The target is an anti-anti-sigma factor from Nocardioides.

Target sequence, possibly one domain of the protein: MQRNGIGLRQIKEEPEFWGTDGFRQEVRVGGGEEHAMDIITDGAVMVLQGDFDARSTFQVRDVLYGQLAAYGDVVVDLSGVTVVDMTALRLLAAASRRTAHDGHHLTLRDCSPIVRRMLHLSRLARVVELERVRASA

Starting minibinder sequence: SEEEKEKSKLRKRIIALAGINGYKARNGKYDDDPEERMEAIKKAAEALKTMSKEQLEELLEKLKKQ

Predicted structure:
């Protein structure tokens, strides 16, 4: 007679995969006399502020790959990105492909109309996942 | 257990900091291959699973100073 019918644990919390773990870091990117970008990590969320181009791309890659390895699913917030070039877009696309291959999701948050257009024209829009913005219910 | 949750958080923070610090450590052509870079990170993450809480805490503090 089986009496333990409450063994299903669908009520388990899963925020440790999606939310922040309270570990925030700030990284200043750029050489010489000019600052190119700031990177702010807060758990699985990675915020980019400034110029996302060849001057910053290698360091963004290393930080992003670390975030992906640490948290699996990562959101990259692009709301503060003022400049973007094709090197940066190819980095995001390559990271998205790798993340999807590993069974996880890399999501781009707050892409500007210009960034969205560049993704489309470069045929990279189908490779990356854009966070949906709900302006109305 | 509580200790296992603490070690898991420490490992995640170590991996994230290693990515933040990695560009300086690889100032050269050695890690330009994205597949090799990701594979190296995964191997490092696996190696962290054998470390004690005290070892993880010590490593994290070392990485914060870089």
């Amino acid at each position: 007679m089986q009496r333990n019918g409450i063994g299903l644990r669908q009520i388990k919390e899963e925020p440790e995969f999606w939310g922040t773990d309270g570990f925030r870091q700030e990284v200043r990117v750029g050489g010489g006399e000019e600052h190119a970008m700031d990177i702010i990590t807060d758990g699985a969320v990675m915020v980019l502020q400034g110029d996302f181009d060849a001057r910053s791309t290698f360091q963004v890659r290393d930080v992003l790959y670390g975030q992906l390895a640490a948290y699996g699913d990562v959101v990259v917030d692009l709301s503060g990105v003022t400049v973007v070039d094709m090197t940066a877009l190819r980095l995001l696309a390559a990271a998205s492909r790798r993340t999807a291959h590993d069974g996880h999701h890399l999501t781009l948050r707050d892409c500007s109309p210009i960034v969205r257009r560049m993704l489309h024209l470069s045929r990279l829009a189908r490779v990356v996942e854009l966070e949906r913005v709900r302006a109305s219910a | 257990s509580e200790e296992e949750k603490e070690k898991s958080k420490l490992r995640k923070r170590i991996i994230a900091l290693a990515g933040i610090n990695g560009y300086k450590a690889r100032n050269g052509k050695y890690d330009d291959d994205p597949e090799e870079r990701m594979e190296a990170i995964k191997k490092a993450a696996e190696a962290l699973k054998t470390m004690s809480k005290e070892q993880l805490e010590e490593l994290l503090e070392k990485l914060k100073k870089q």

Every structure and binding effect described here is inferred by computation, and none has been observed experimentally.

Q: What does Arg37→Phe do in the binder's second helix?

A: It is predicted to strengthen binding, and this variant becomes the current lead. Arg37 forms a salt bridge with target Asp62 and rests against target Tyr65. Phe37 gives up the bridge but packs against both residues, while binder Pro34 loses contact with Tyr65. This patch of target helix appears to gain more from a flat, nonpolar ring than from a flexible charged side chain.

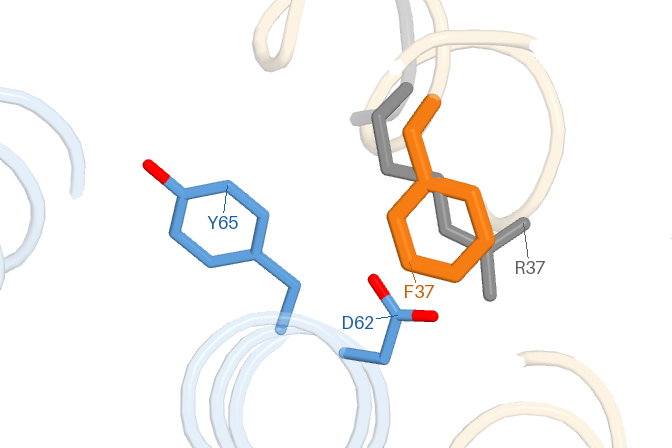
Arg37→Phe beside target Asp62 and Tyr65, with the old side chain gray, the new one orange and target residues blue. Throughout, dashed lines are the polar contacts of just the one model drawn; the text follows the consensus of the predictions, so the two can differ.

Q: How does Tyr23→Ala + Met38→Phe compare with the current lead?

A: The pair is superior by the score and is carried forward. In the first helix, Tyr23 lies against target Phe58, Gln59 and Asp62; Ala23 keeps Gln59 and adds a backbone hydrogen bond to it. In the second, Phe38 takes over methionine's contacts with target Tyr65 and Arg98. Binder Lys24 also reaches target Val27, and binder Arg26 reaches target Phe58. Alanine may permit closer seating and phenylalanine firmer packing, but their contributions cannot be separated.

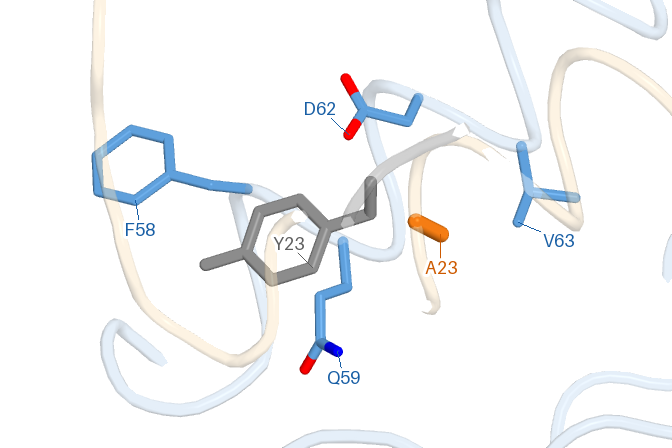
Tyr23→Ala with target Phe58, Gln59, Asp62 and Val63.

Q: What is the effect of Pro34→Ala?

A: Predicted binding is essentially unchanged, so the current lead stays. Either residue, early in the second helix, touches target Arg61. The proline ring seems unnecessary for that contact.

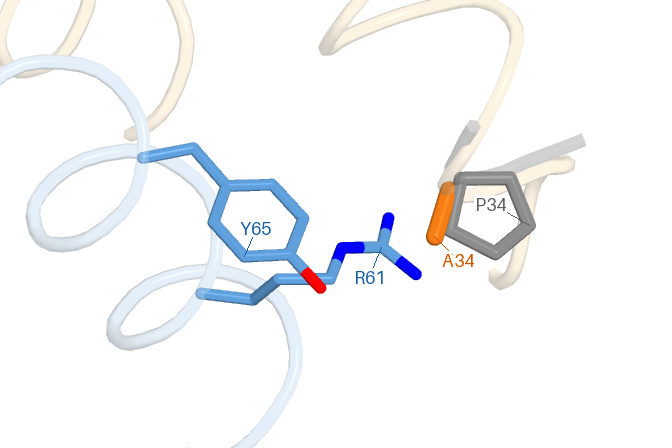
Pro34→Ala with target Arg61 and Tyr65.

Q: How does Ala23→Arg + Lys24→Met + Gly28→Thr + Tyr30→Glu fare?

A: It is computed to be strongly unfavorable and is dropped. Arg23 makes a salt bridge and a backbone hydrogen bond with target Asp62, but brings positive charge near target Arg61. Met24 exchanges target Val27 for Gln59. In the binder's loop, neither Thr28 nor Glu30 holds a steady contact, and target Phe58 loses its packing with both Tyr30 and Arg26 of the binder. These losses may outweigh the new bridge, though no single mutation can be blamed.

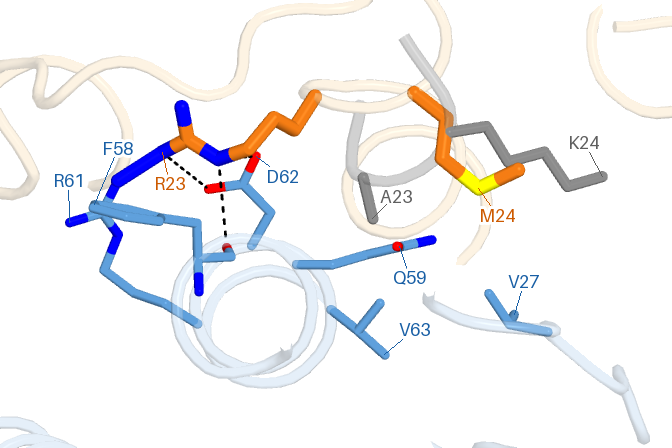
Ala23→Arg + Lys24→Met with target Val27, Phe58, Gln59, Arg61 and Asp62.

Q: What happens with Lys9→Gln + Ala16→Asp + Leu17→Tyr + Tyr30→His?

A: The set is predicted to weaken binding greatly, and the current lead stands. Along the first helix, Gln9 loses a faint contact with target Asp21, Asp16 hydrogen-bonds to target Tyr71, and Tyr17 hydrogen-bonds to target Gln25 but lacks leucine's packing on target Phe23. His30 in the loop keeps target Phe58. Confining a charge where Ala16 sat, or losing the Phe23 contact, could cost more than the new bonds return.

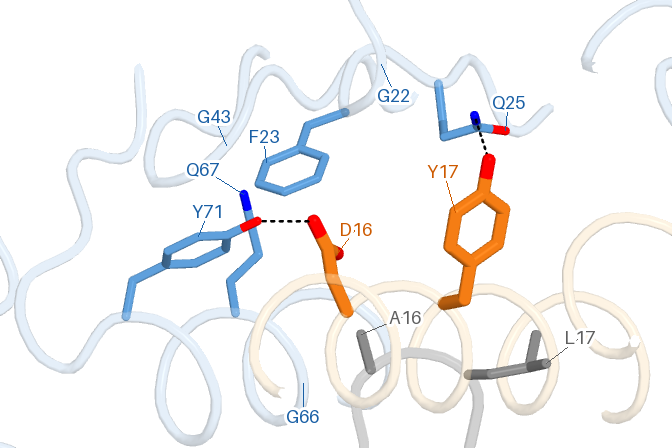
Ala16→Asp + Leu17→Tyr with target Phe23, Gln25, Gln67 and Tyr71.

Q: What does Glu35→His do in the second helix?

A: It is computed to be roughly neutral and is not adopted. Glutamate's salt bridge with target Arg98 gives way to a hydrogen bond and packing from histidine, apparently an even exchange.

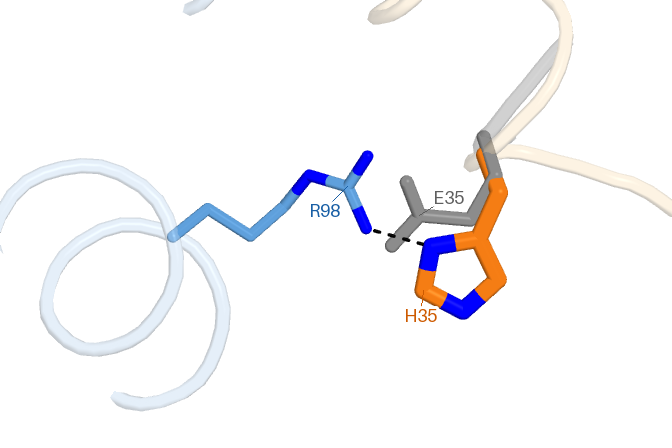
Glu35→His with target Arg98.

Q: How does the first helix respond to Lys9→Arg + Ala16→Tyr?

A: This variant is far inferior by the score and is set aside. Arg9, like lysine, only grazes target Asp21. Ala16 has only glancing contacts, whereas Tyr16 presses against target Phe23, Gln25, Thr41, Gln67 and Tyr71 and hydrogen-bonds to Thr41 and the Phe23 backbone. Binder Arg13 also gains a salt bridge with target Asp21. These added contacts do not explain the decline, although accommodating a rigid ring with a polar tip may carry a cost.

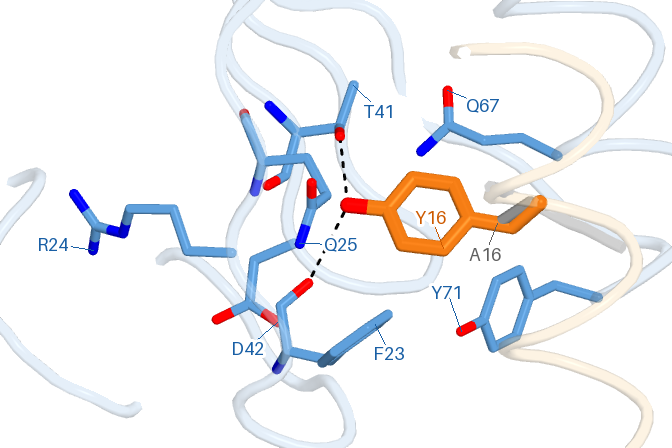
Ala16→Tyr with target Phe23, Gln25, Thr41, Gln67 and Tyr71.

Q: What follows from Arg26→Lys at the end of the first helix?

A: The score is about level, leaving arginine in place. Lysine keeps the salt bridge with target Asp62, the packing on target Gln59 and the proximity to positive Arg61, while its packing shifts from target Phe58 to Asp62. The shared charge probably matters more than the shape of the tip.

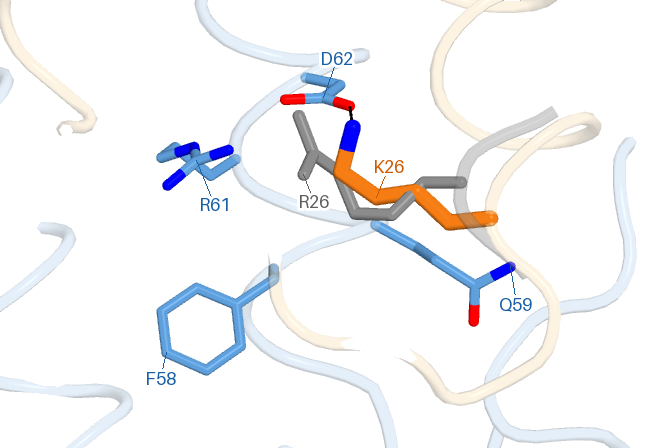
Arg26→Lys with target Phe58, Gln59, Arg61 and Asp62.

Q: How does Ala23→Gln + Pro34→Trp perform?

A: The pair is predicted to diminish binding sharply and is not kept. Gln23 spreads over target Gln59, Asp62 and Val63 but lacks alanine's backbone hydrogen bond. Trp34 touches target Tyr65 as well as Arg61. Meanwhile binder Lys24 leaves target Val27, and binder Arg26 leaves target Phe58. Extra bulk at either site may prevent the first helix from seating closely.

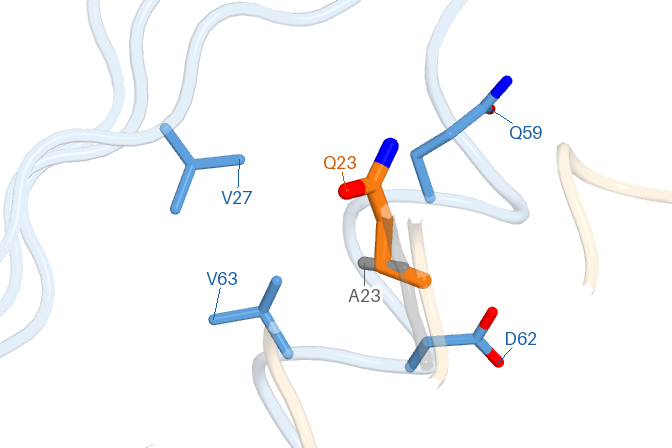
Ala23→Gln with target Val27, Gln59, Asp62 and Val63.

Q: What comes of adding a hydroxyl with Phe37→Tyr?

A: Predicted binding hardly moves, and phenylalanine is retained. Tyrosine packs on target Asp62 and Tyr65 as before and adds a hydrogen bond to the Asp62 backbone. The ring seems to supply the benefit, with the new bond perhaps only repaying the hydroxyl's lost contact with water.

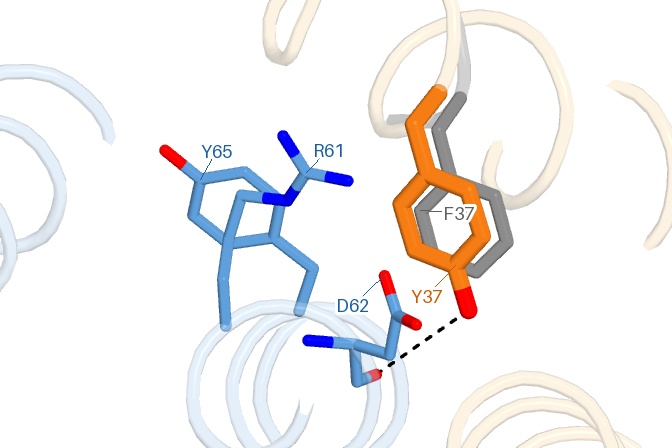
Phe37→Tyr with target Arg61, Asp62 and Tyr65.

Q: What is the result of Gly19→Thr + Ile41→Met?

A: It is computed to be unfavorable, so the current lead holds. In the first helix, Thr19 packs on target Gly66, which Gly19 only brushes. In the second, Met41 remains marginal to the interface, as Ile41 is. Contacts appear with target Thr41, Tyr65 and Leu68, but binder Ile15, Ile20 and Ala23 lose packing on target Ala69, Val63 and Gln59, respectively. Threonine may wedge the helices apart, though its effect is not isolated.

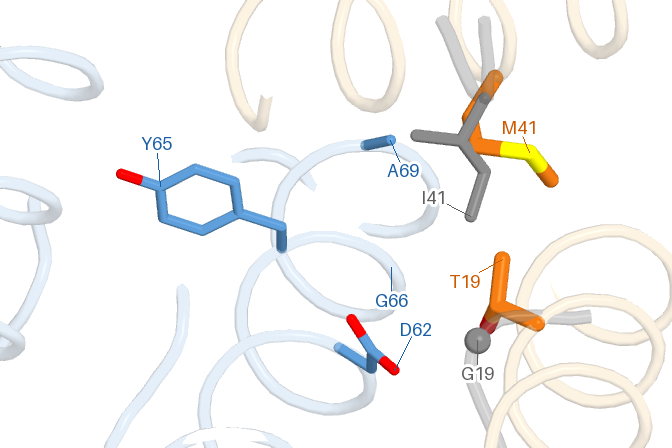
Gly19→Thr + Ile41→Met with target Asp62, Tyr65, Gly66 and Ala69.

Q: What does Lys12→Gln + Arg13→Leu do in the first helix?

A: A large weakening of binding is predicted, and the variant is discarded. Lys12 packs on target Ala70 and Tyr71, while Arg13 packs on target Phe23 and hydrogen-bonds to the Asp21 backbone. After mutation the binder shifts: both new residues meet target Trp18, and Gln12 bonds to the backbone of target Gly19 and Thr20. Binder Ile20 and Ala23 lose target Val63 and Gln59. One or both long, basic side chains may help fix the binder's position.

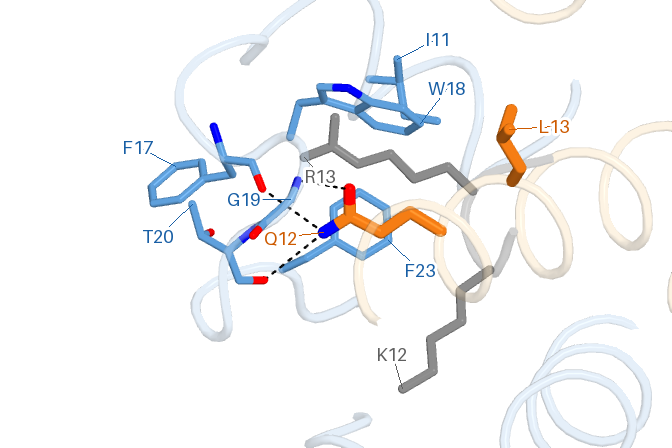
Lys12→Gln + Arg13→Leu with target Trp18, Gly19, Thr20 and Phe23, the old binder laid onto the new pose.

Q: Where does Lys12→Arg + Ala23→Tyr + Tyr30→Gly + Phe38→Lys stand?

A: It is markedly inferior by the score and goes no further. Arg12 preserves packing on target Ala70 and Tyr71. Tyr23 reaches target Phe58, but Gly30 scarcely does, and binder Lys24 and Arg26 again lose target Val27 and Phe58. Lys38 still touches target Tyr65 but places a positive charge near target Arg98. Repulsion, lost loop packing and bulk at position 23 are all plausible causes.

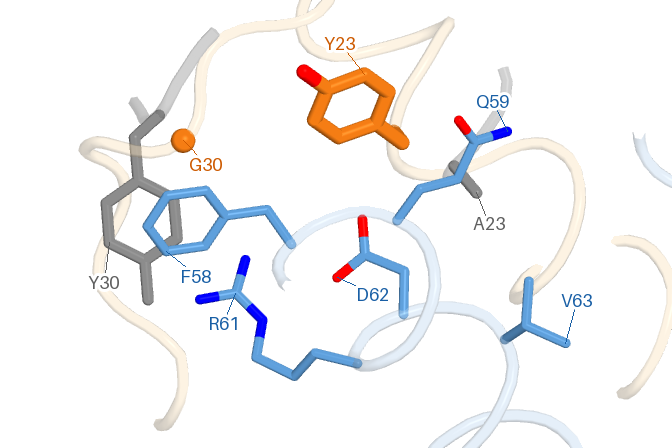
Ala23→Tyr + Tyr30→Gly with target Phe58, Gln59, Arg61 and Asp62.

Q: What about Leu17→Phe + Lys24→Glu + Arg26→Ala + Leu60→Glu?

A: The combination is computed to be highly unfavorable and is rejected. Its placement on the target is too uncertain to assign new contacts. In the current lead, Leu17 and third-helix Leu60 both pack on target Phe23, Lys24 meets target Val27, and Arg26 pairs with target Asp62. Disturbing these together, while making the binder more negative, may leave too little to anchor it.

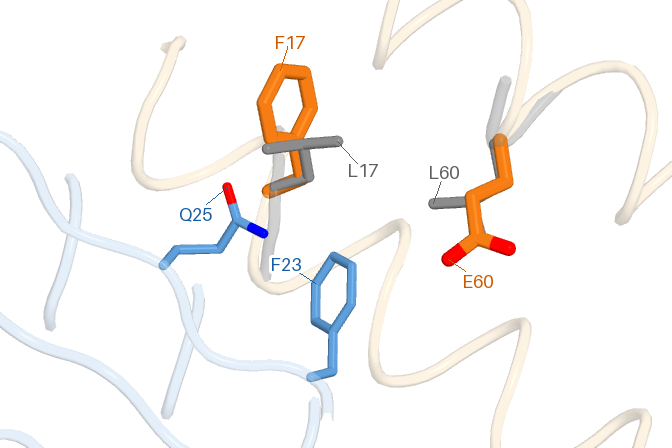
Leu17→Phe + Leu60→Glu with target Phe23 and Gln25, the variant laid onto the earlier design's pose.

Q: How does Gly22→Ala + Tyr30→Lys fare?

A: It is predicted to boost binding and becomes the current lead. Ala22 packs against target Asp62, which glycine only skims, and alanine generally stabilizes helices better. In the loop, Lys30 maintains tyrosine's contact with target Phe58, presumably through its hydrocarbon stem. Binder Ile41 also settles against target Ala69. Either mutation, or both, could account for the gain.

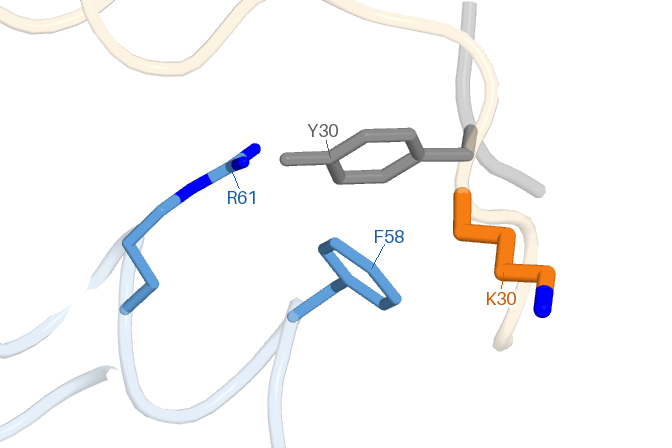
Tyr30→Lys with target Phe58 and Arg61.

Q: What is the effect of Ile15→Val + Asp32→Gly + Ile41→Leu + Lys42→Glu?

A: The set is computed to be favorable, and all its mutations are carried forward. Val15 keeps target Ala69 and Ala70, while Leu41 moves from Ala69 to target Tyr65. In the loop, Gly32 sheds both a salt bridge with target Arg61 and a like-charge encounter with target Asp62. In the second helix, Glu42 trades lysine's bridge with target Asp102 for one with Arg98, despite remaining near Asp102.

Binder Ala23 gains packing and a backbone hydrogen bond with target Asp62, and binder Arg13 bonds to the target's Asp21 backbone, although binder Leu17 loses target Gln25. Closer seating may explain the result, but no mutation can claim it alone.

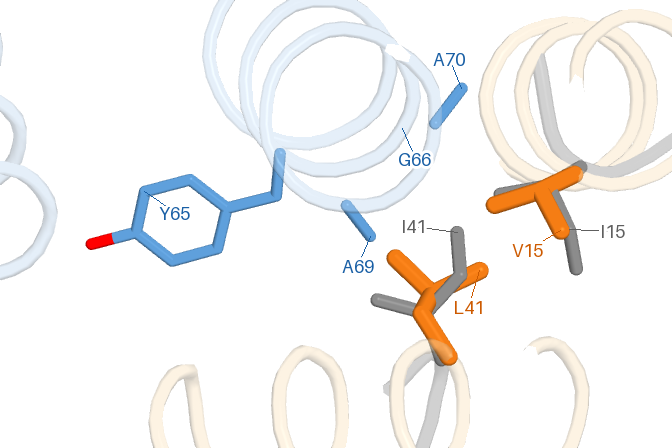
Ile15→Val + Ile41→Leu with target Tyr65, Gly66, Ala69 and Ala70.

Q: How does Arg13→Gln + Val15→Met + Arg26→Glu + Leu60→Gln compare?

A: It is predicted to weaken binding and is not taken up. Gln13 keeps target Phe23 but loses the bond to the Asp21 backbone, and Met15 retains target Ala69 and Ala70. Glu26 forfeits the salt bridge with target Asp62 and the surrounding packing, while Gln60 only grazes target Phe23. Binder Ala23 and Lys30 lose their bonds to target Asp62 and Ala54. Reversing the charge beside Asp62 is a likely contributor among several.

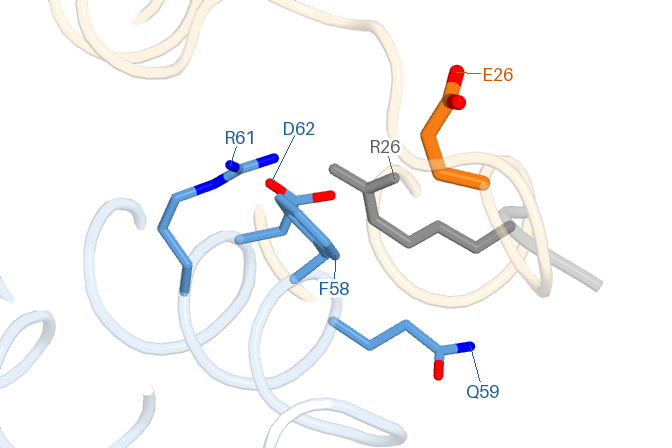
Arg26→Glu with target Phe58, Gln59, Arg61 and Asp62.

Q: What does Glu39→Lys do in the second helix?

A: The computed effect is negligible, and the current lead remains. Glu39 has only slight contact with target Arg98, and lysine has no stable partner. At target Phe23, binder Lys64 gains a contact as binder Leu17 loses one. Position 39 seems too peripheral for its charge to matter much.

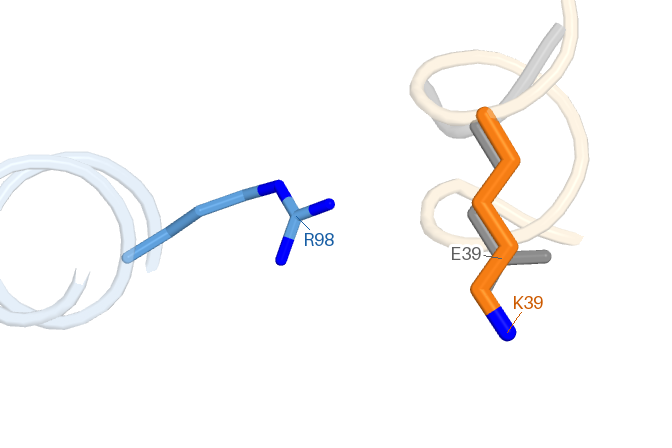
Glu39→Lys with target Arg98.

Q: What happens with Ala16→Leu in the first helix?

A: Binding is predicted to stay about the same, so alanine is kept. Leucine packs on target Phe23, Thr41 and Gln67, and binder Leu17 regains target Gln25, but binder Lys24 loses target Val27. The site evidently has some room, so size alone seems unlikely to explain the results for the Asp16 and Tyr16 variants; polarity, shape or their accompanying mutations may matter.

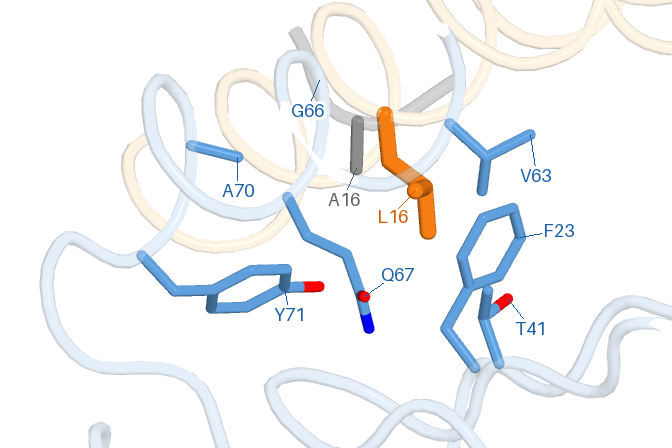
Ala16→Leu with target Phe23, Thr41, Gln67 and Tyr71.

The best design overall combines Ile15→Val + Gly22→Ala + Tyr23→Ala + Tyr30→Lys + Asp32→Gly + Arg37→Phe + Met38→Phe + Ile41→Leu + Lys42→Glu. It is far superior to the start by the score, and its interface is predicted with confidence.

Final sequence: SEEEKEKSKLRKRIVALAGINAAKARNGKKDGDPEEFFEALEKAAEALKTMSKEQLEELLEKLKKQ

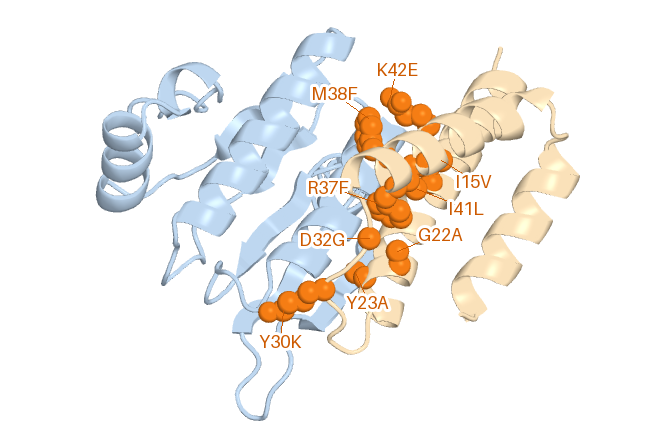
The whole final complex, with the target pale blue, the binder pale orange and side chains that differ from the start as orange spheres.

The predictions favor nonpolar packing around target Tyr65, supplied by binder Phe37, Phe38 and Leu41. The aromatic ring at 37 has the clearest support, since most other preferences come from combined mutations. Where the first helix meets target Gln59 and Asp62, the favored design has small alanines at 22 and 23 and a positive side chain at 26, with Lys30 in the loop covering target Phe58.

Farther along, binder Lys12 and Val15 sit against target Ala70, Ile20 meets target Gln25 and Val63, and Lys24 meets target Val27. Binder Arg13, Leu17 and Leu60 gather around target Phe23. Glutamates at 35 and 42 complement target Arg98, though histidine serves as well at 35.

The predictions argue against bulk at binder position 23, threonine at 19, aspartate or tyrosine at 16, lysine at 38, polar replacements for Leu60, and removing the positive charge at 26 or at 12 and 13 together. Throughout, they favor preserving the close fit of the helices over adding a hydrogen bond or salt bridge that disturbs it.